Biochemist: What surface of the target does this nanobody cover?

Structural biologist: A patch of helices, strands and loops on a DUF3240 domain-containing protein from Synergistales, mixing aromatic and acidic side chains. Every structure and binding effect here is computed, not measured.

Biochemist: The target reads: MKFVWIFCNQSIAPEIIELLESIEVDGYTVWRHVLGHHRGCRTHWADAVWPGENWAILVVENAGKAWYLTEELKKMKQRRAIHHAGLRVFVQDGELMV

The starting nanobody, numbered sequentially rather than by an antibody scheme, reads: ELQLVESGGGLVQAGGSLTVSCAASGFIPDVTLMHWSRQAPGKERELVATITRKGNTSYADTVKGRFTISRDNAKNTLYLQMNSLKPEDTAMYYCARDLKYDFGKQYWGQGTQVTVSG

This is the structural model for those sequences.
Amino acid sequence: MKFVWIFCNQSIAPEIIELLESIEVDGYTVWRHVLGHHRGCRTHWADAVWPGENWAILVVENAGKAWYLTEELKKMKQRRAIHHAGLRVFVQDGELMV
Amino acid sequence: ELQLVESGGGLVQAGGSLTVSCAASGFIPDVTLMHWSRQAPGKERELVATITRKGNTSYADTVKGRFTISRDNAKNTLYLQMNSLKPEDTAMYYCARDLKYDFGKQYWGQGTQVTVSG
Repeated sequence: MKFVWIFCNQSIAPEIIELLESIEVDGYTVWRHVLGHHRGCRTHWADAVWPGENWAILVVENAGKAWYLTEELKKMKQRRAIHHAGLRVFVQDGELMV
Repeated sequence: ELQLVESGGGLVQAGGSLTVSCAASGFIPDVTLMHWSRQAPGKERELVATITRKGNTSYADTVKGRFTISRDNAKNTLYLQMNSLKPEDTAMYYCARDLKYDFGKQYWGQGTQVTVSG
């Protein structure tokens, strides 16, 4: 199975959730109000340079839905001209044990 | 049980066109995604085109603009129209359906061979 980790600014999270709903993912887990740092950028902790907070979203699906999801997120990043650190997506393999 | 059978493969010259199809039979469950993948000899299987239940499509960069995925729901058949074929497109072509539930559990066909000669 594929573990799709989506790290994004809160401002684009609603569009990502709509995408997840449209492909009928089995479920997703959201961590809201996460802090992050990207090398070469100022920290987001006490600095208002980057508005709002970051989200982390985990989606677990088989390869087909995971592939479609990642392709649509690539399109979203290009279409919205999202800053490099504003949307990051990682995919890893894993197993469902229970 | 859902069965998927691909057909329409064959030998075609470079620059030519070919349509492959995939008929579904048996018990047909609710699916959210249908797709085509291909596997060349000695290579890993790769996704080339997808279509969602609502008709949204996505393509691998290597086939974008040349291949078109489509479906006929009344016939439970999935299609891949391949234009401007290249020798690099030579592969076994597999269709698949991903269930709405069960983390998109996949059902696969046996494949149809497409061979593009230069």

Our template is the best design so far. Which way would T50Y, S58V and Q106F move binding?

Structural biologist: Sharply downward, by prediction. The template's Thr50 and Ser58 rest against target Trp67 and Tyr68, respectively. The variant cannot be placed reliably, so crowding there is only a guess.

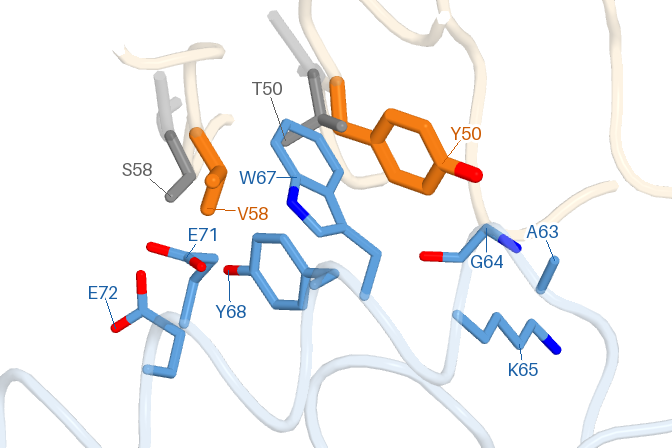
S58V and T50Y (old side chains gray, new orange) beside target Trp67 and Tyr68 (blue). Each close-up shows one of several predicted models, with close polar atoms joined by dashes; the description keeps to bonds found in a majority of the models.

Biochemist: L33Q with T52L: good idea or bad?

Structural biologist: Bad; predicted binding plunges. Both original residues touch target Tyr68. No dependable pose emerges, but polar glutamine may suit that ring less than leucine does.

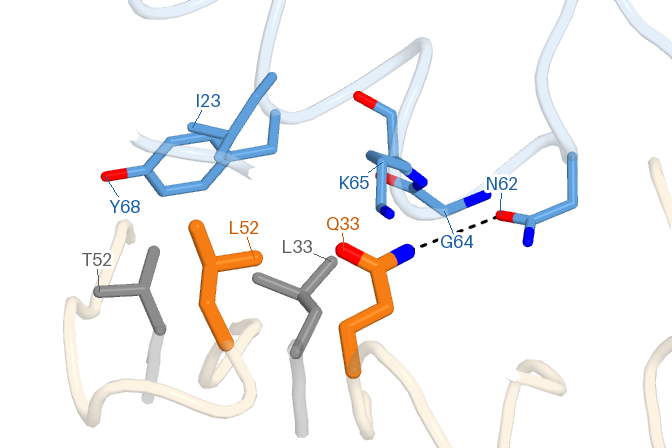
L33Q and T52L near target Gly64 and Tyr68.

Biochemist: Is the T52V, D102R variant a poorer binder?

Structural biologist: Yes, it is predicted to be. The template's Thr52 meets target Tyr68, while its Asp102 only grazes the surface. With the new pose uncertain, the cause stays open.

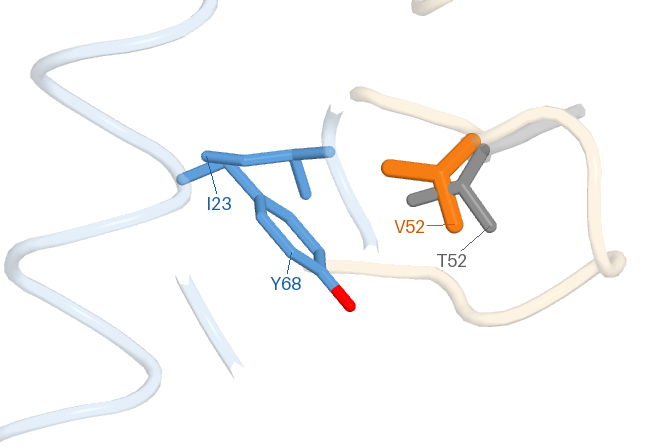
T52V near target Ile23 and Tyr68.

Biochemist: After L33I, D98Y and Y101R, does it bind more or less avidly?

Structural biologist: Less avidly, as modelled, with no settled pose. Branching nearer the backbone might disturb the fit that binder Leu33 has against target Gly64 and Tyr68.

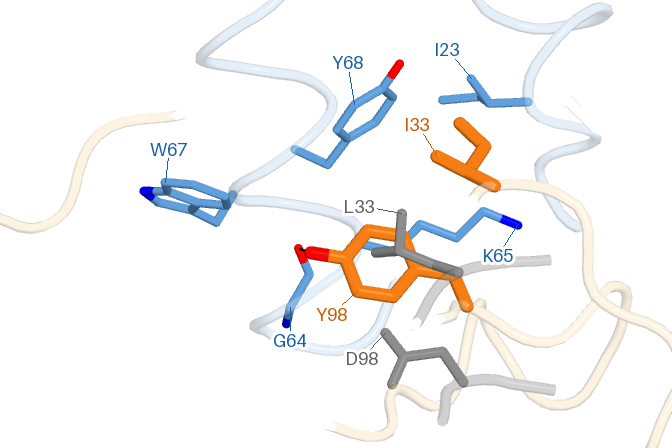
L33I and D98Y near target Gly64, Lys65 and Tyr68.

Biochemist: Is binding better after T52I, Y59A, L99N and F103N?

Structural biologist: No, it is predicted to be far worse. Binder Phe103 lies across target Met1, Asp26, Val60 and Leu96. Asparagine probably covers that largely greasy patch poorly, though the variant's placement is unreliable.

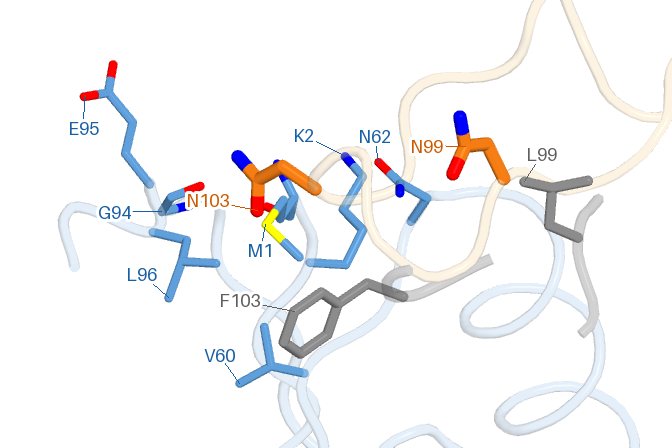
F103N and L99N, laid onto the template's pose, near target Met1, Val60 and Leu96.

Biochemist: Can S58N with G104V out-bind the template?

Structural biologist: Yes, the prediction says it can, so it becomes the template. Binder Ser58 touches only target Tyr68; Asn58 also reaches Trp67 and Glu71 and hydrogen-bonds to Glu72 and Lys75. An amide, both donor and acceptor, suits that mixed-charge helix. Binder Val104 loses glycine's backbone bond to target Glu61, so asparagine seems the likelier contributor, though neither is tested alone.

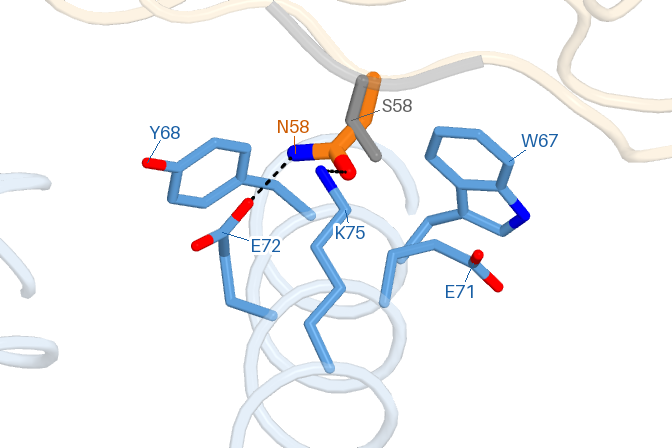
S58N among target Trp67, Tyr68, Glu71, Glu72 and Lys75.

Biochemist: Where would D98S, Y101N and D102E take binding?

Structural biologist: Far downward, as computed. The template's Asp98 hydrogen-bonds to the backbone of target Lys65, and its Tyr101 lies against target Glu24. What replaces those contacts is unresolved.

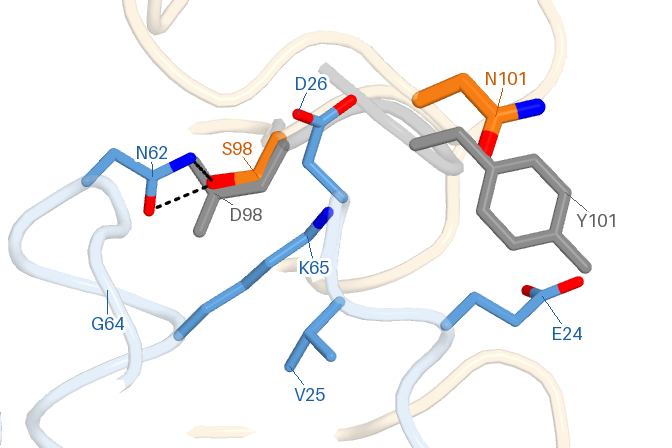
D98S and Y101N near target Glu24, Asn62 and Lys65.

Biochemist: Is T52I with Q106E a good idea?

Structural biologist: Yes, predicted affinity rises, and both are kept. Binder Ile52 keeps threonine's contact with target Tyr68 but drops Ile23, while binder Glu106 touches target Asn62 as glutamine does. The binder's Asp98 gains a bond to target Gly64's backbone. These small shifts don't clearly explain the gain.

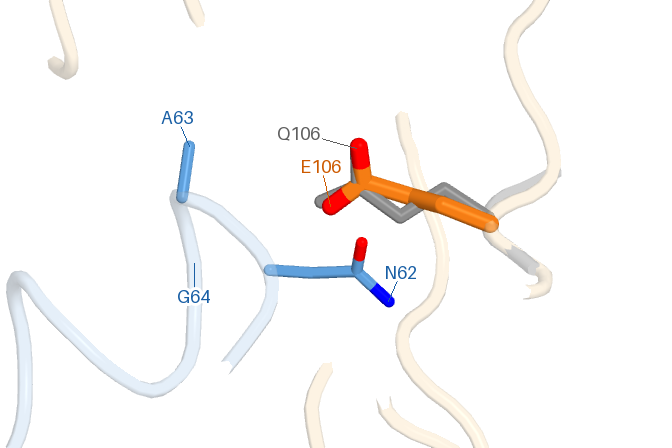
Q106E beside target Asn62, Ala63 and Gly64.

Biochemist: Do I52Y, N58L and Y101K make a poorer binder?

Structural biologist: Much poorer, by prediction, and without a trustworthy pose. Leucine cannot reproduce binder Asn58's hydrogen bonds to target Glu72 and Lys75, and tyrosine may crowd target Tyr68.

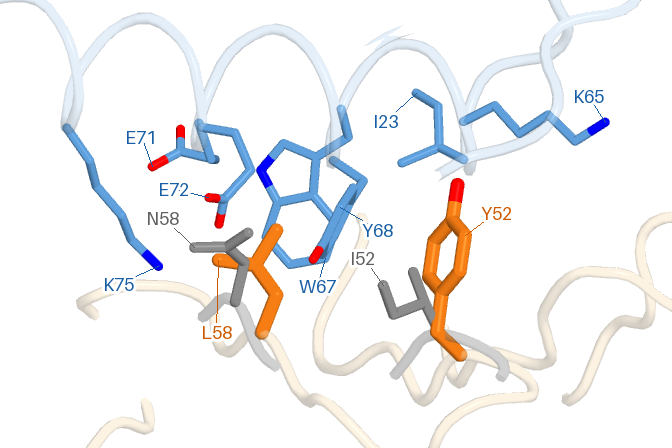
N58L and I52Y near target Tyr68, Glu72 and Lys75.

Biochemist: With V31I and D98S, is binding more or less avid?

Structural biologist: Apparently neither; modelled binding is about the same, and the template stays. Binder position 31 makes no lasting contact either way. Ser98 trades aspartate's bonds to the backbone of target Gly64 and Lys65 for one to Asn62, perhaps an even exchange.

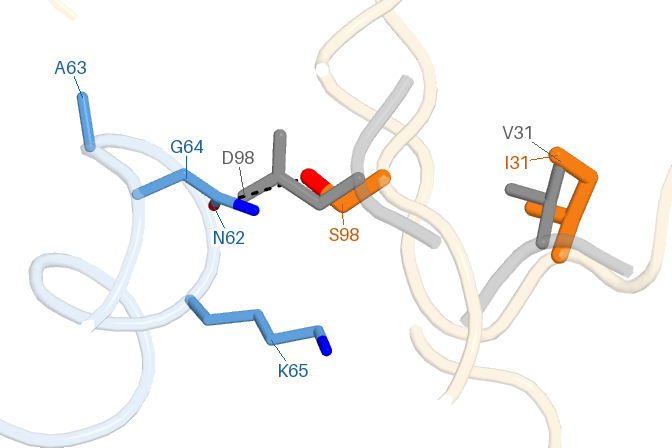
D98S and V31I, with target Asn62, Gly64 and Lys65.

Biochemist: Do T50N, I52L, L99K and K105R improve binding, or not?

Structural biologist: Not; the prediction is far worse. Binder Asn50 adds contact with target Tyr68, and Leu52 with target Ile23, but binder positions 98 and 105 lose hydrogen bonds to target Gly64 and Asn62. That hardly explains so large a drop.

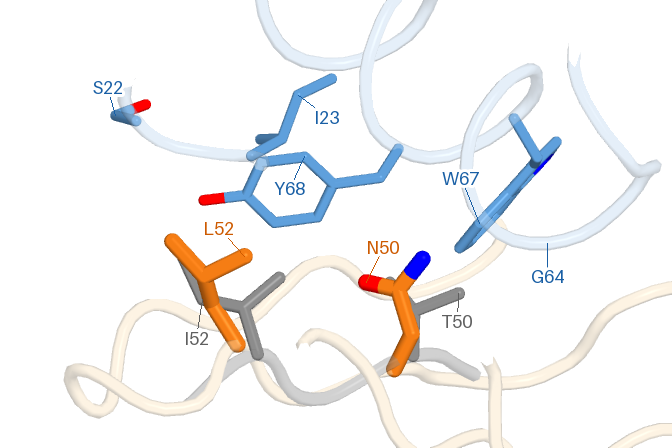
T50N and I52L near target Ile23, Trp67 and Tyr68.

Biochemist: Can L33I, D98R and L99W beat the template?

Structural biologist: No, they are expected to fall far short. The pose is doubtful, but arginine may be repelled by target Lys65, which binder Asp98 contacts, and tryptophan adds considerable bulk.

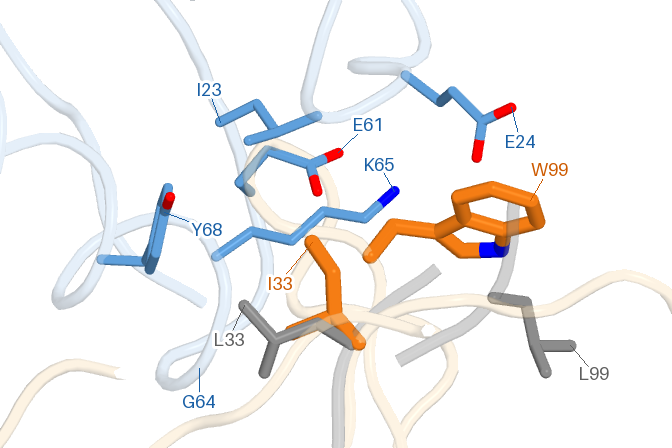
L99W and L33I, laid onto the template's pose, near target Lys65 and Tyr68.

Biochemist: In what direction would T32Y and L99N move binding?

Structural biologist: Steeply downward, in the model. Binder Tyr32 loses threonine's hydrogen bond to target Glu24 and contact with Ile23. Binder positions 98 and 99 both lose bonds to target Lys65, suggesting that their loop is displaced.

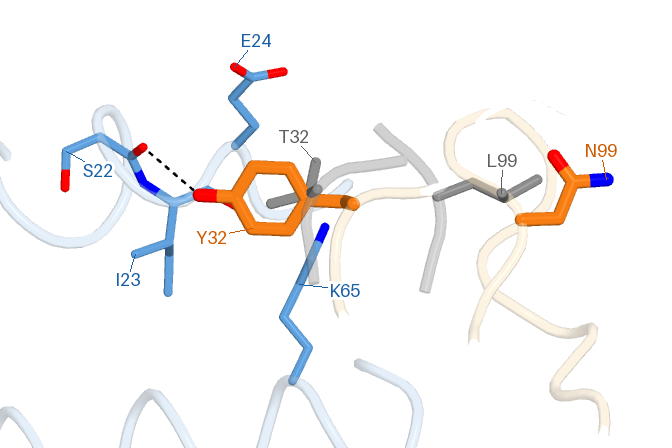
T32Y and L99N near target Ile23, Glu24 and Lys65.

Biochemist: D98G, L99I, F103Y and E106D: good or bad for binding?

Structural biologist: Bad; computed binding drops. Binder Gly98 has no side chain to bond with the target backbone, and the more polar Tyr103 loses target Leu96. A new bond from binder Asp106 to target Asn62 apparently cannot compensate.

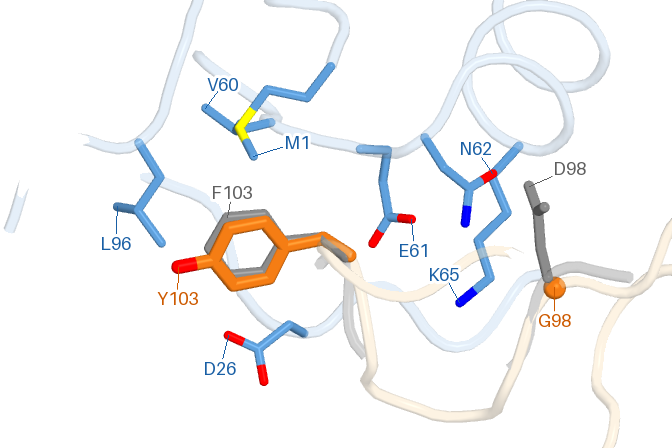
F103Y and D98G near target Val60, Lys65 and Leu96.

Biochemist: Is the R53N, F103Y, V104I, E106R variant weaker than the template?

Structural biologist: Yes, predicted to be much weaker. Neutral Asn53 gives up the binder arginine's salt bridge to target Glu24, and binder Asp98 loses its bonds to the target backbone. Tyr103 keeps target Leu96 here, so tyrosine need not break that contact.

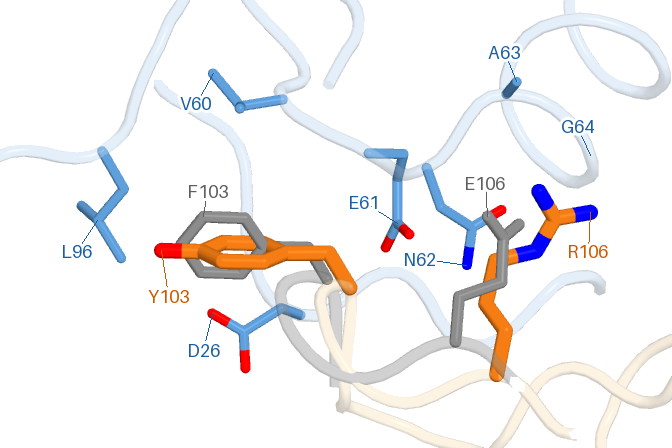
F103Y and E106R near target Asp26, Asn62 and Leu96.

Biochemist: After P29D, D30R, D98S and K100A, does it hold more or less avidly?

Structural biologist: More avidly, the model suggests, and all four carry forward. Binder Ser98 again switches its bonding to target Asn62, and binder Glu106 now bonds to target Gly64's backbone. Ala100 loses lysine's salt bridge to target Glu24, and binder positions 29 and 30 make no stable contact, so the gain has no obvious source.

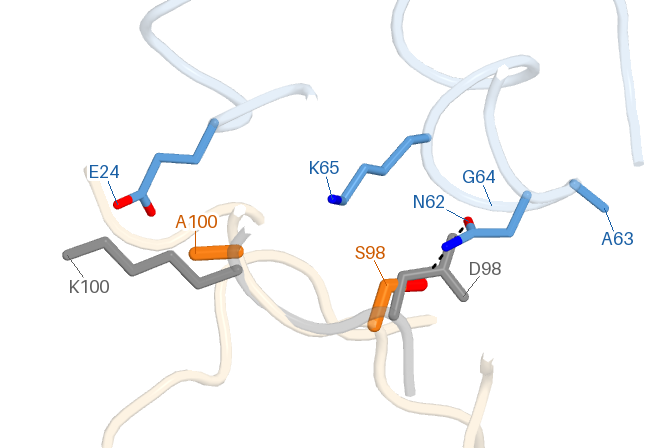
D98S and K100A near target Glu24, Asn62 and Lys65.

Biochemist: Is binding better after M34S, K54R and Y101G?

Structural biologist: Better, yes, as predicted, making this the template. Unlike lysine, binder Arg54 forms a salt bridge with target Glu18 and touches Ser22, plausibly helping by widening the interface. Gly101 gives up tyrosine's contacts with target Glu24, and binder position 34 remains out of steady contact. Their separate effects are unknown.

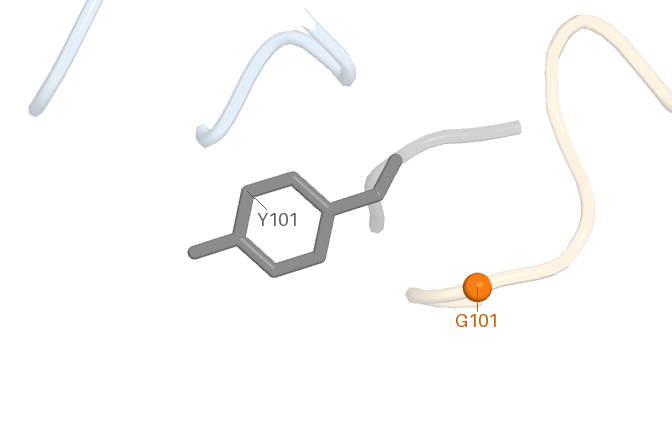
Y101G, with the old binder laid onto the new pose and no target residue close enough to draw.

Biochemist: Can R53S with E106T out-bind that template?

Structural biologist: No, its predicted binding falls far short. Binder Ser53 loses the salt bridge to target Glu24, and Thr106 the bond to target Gly64, probably for lack of reach and charge. Binder Arg30 picks up Glu24, seemingly without making up the loss.

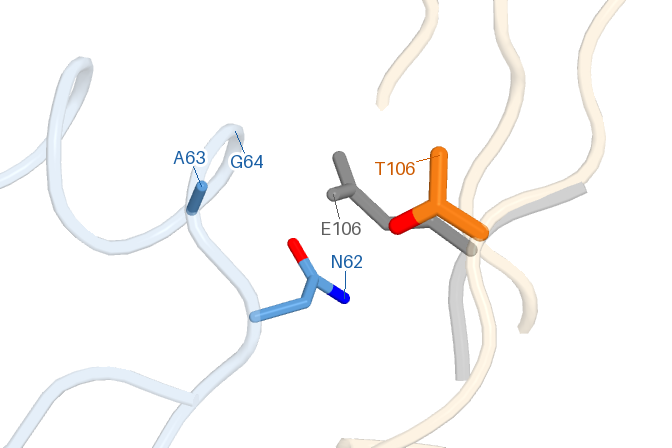
E106T beside target Asn62, Ala63 and Gly64.

Biochemist: Which design is best overall?

Structural biologist: The template that adds M34S, K54R and Y101G, predicted to bind far better than the start: ELQLVESGGGLVQAGGSLTVSCAASGFIDRVTLSHWSRQAPGKERELVATIIRRGNTNYADTVKGRFTISRDNAKNTLYLQMNSLKPEDTAMYYCARSLAGDFVKEYWGQGTQVTVSG

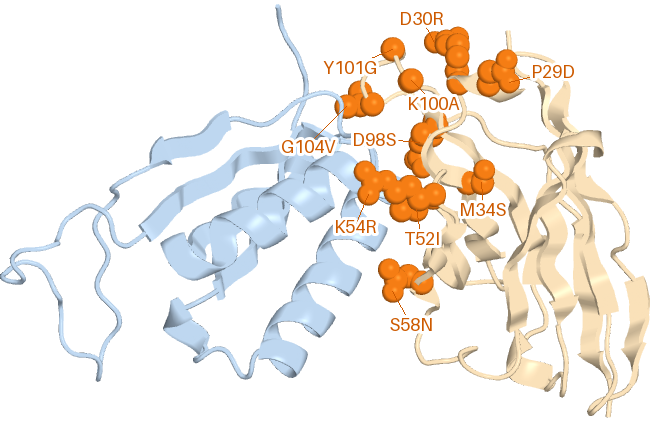
The final complex, target pale blue and binder pale orange, with side chains that differ from the start as orange spheres.

Biochemist: What does this target want from a binder?

Structural biologist: The predictions favor covering target Trp67 and Tyr68 with the binder's nonaromatic Leu33, Leu47, Thr50 and Ile52, with an amide at 58 reaching target Glu72 and Lys75. They favor arginines at binder 53 and 54, facing target Glu24 and Glu18, and a small threonine at 32. In CDR3, they favor Phe103 against target Leu96, with serine or aspartate at 98 and glutamate at 106 offering hydrogen bonds around target Asn62 and Gly64.

They disfavor variants that put tyrosine at binder 32, 50 or 52, add bulk at 98, or replace Leu33, Arg53 or Phe103. Because substitutions always come in groups, each single-position preference remains an inference.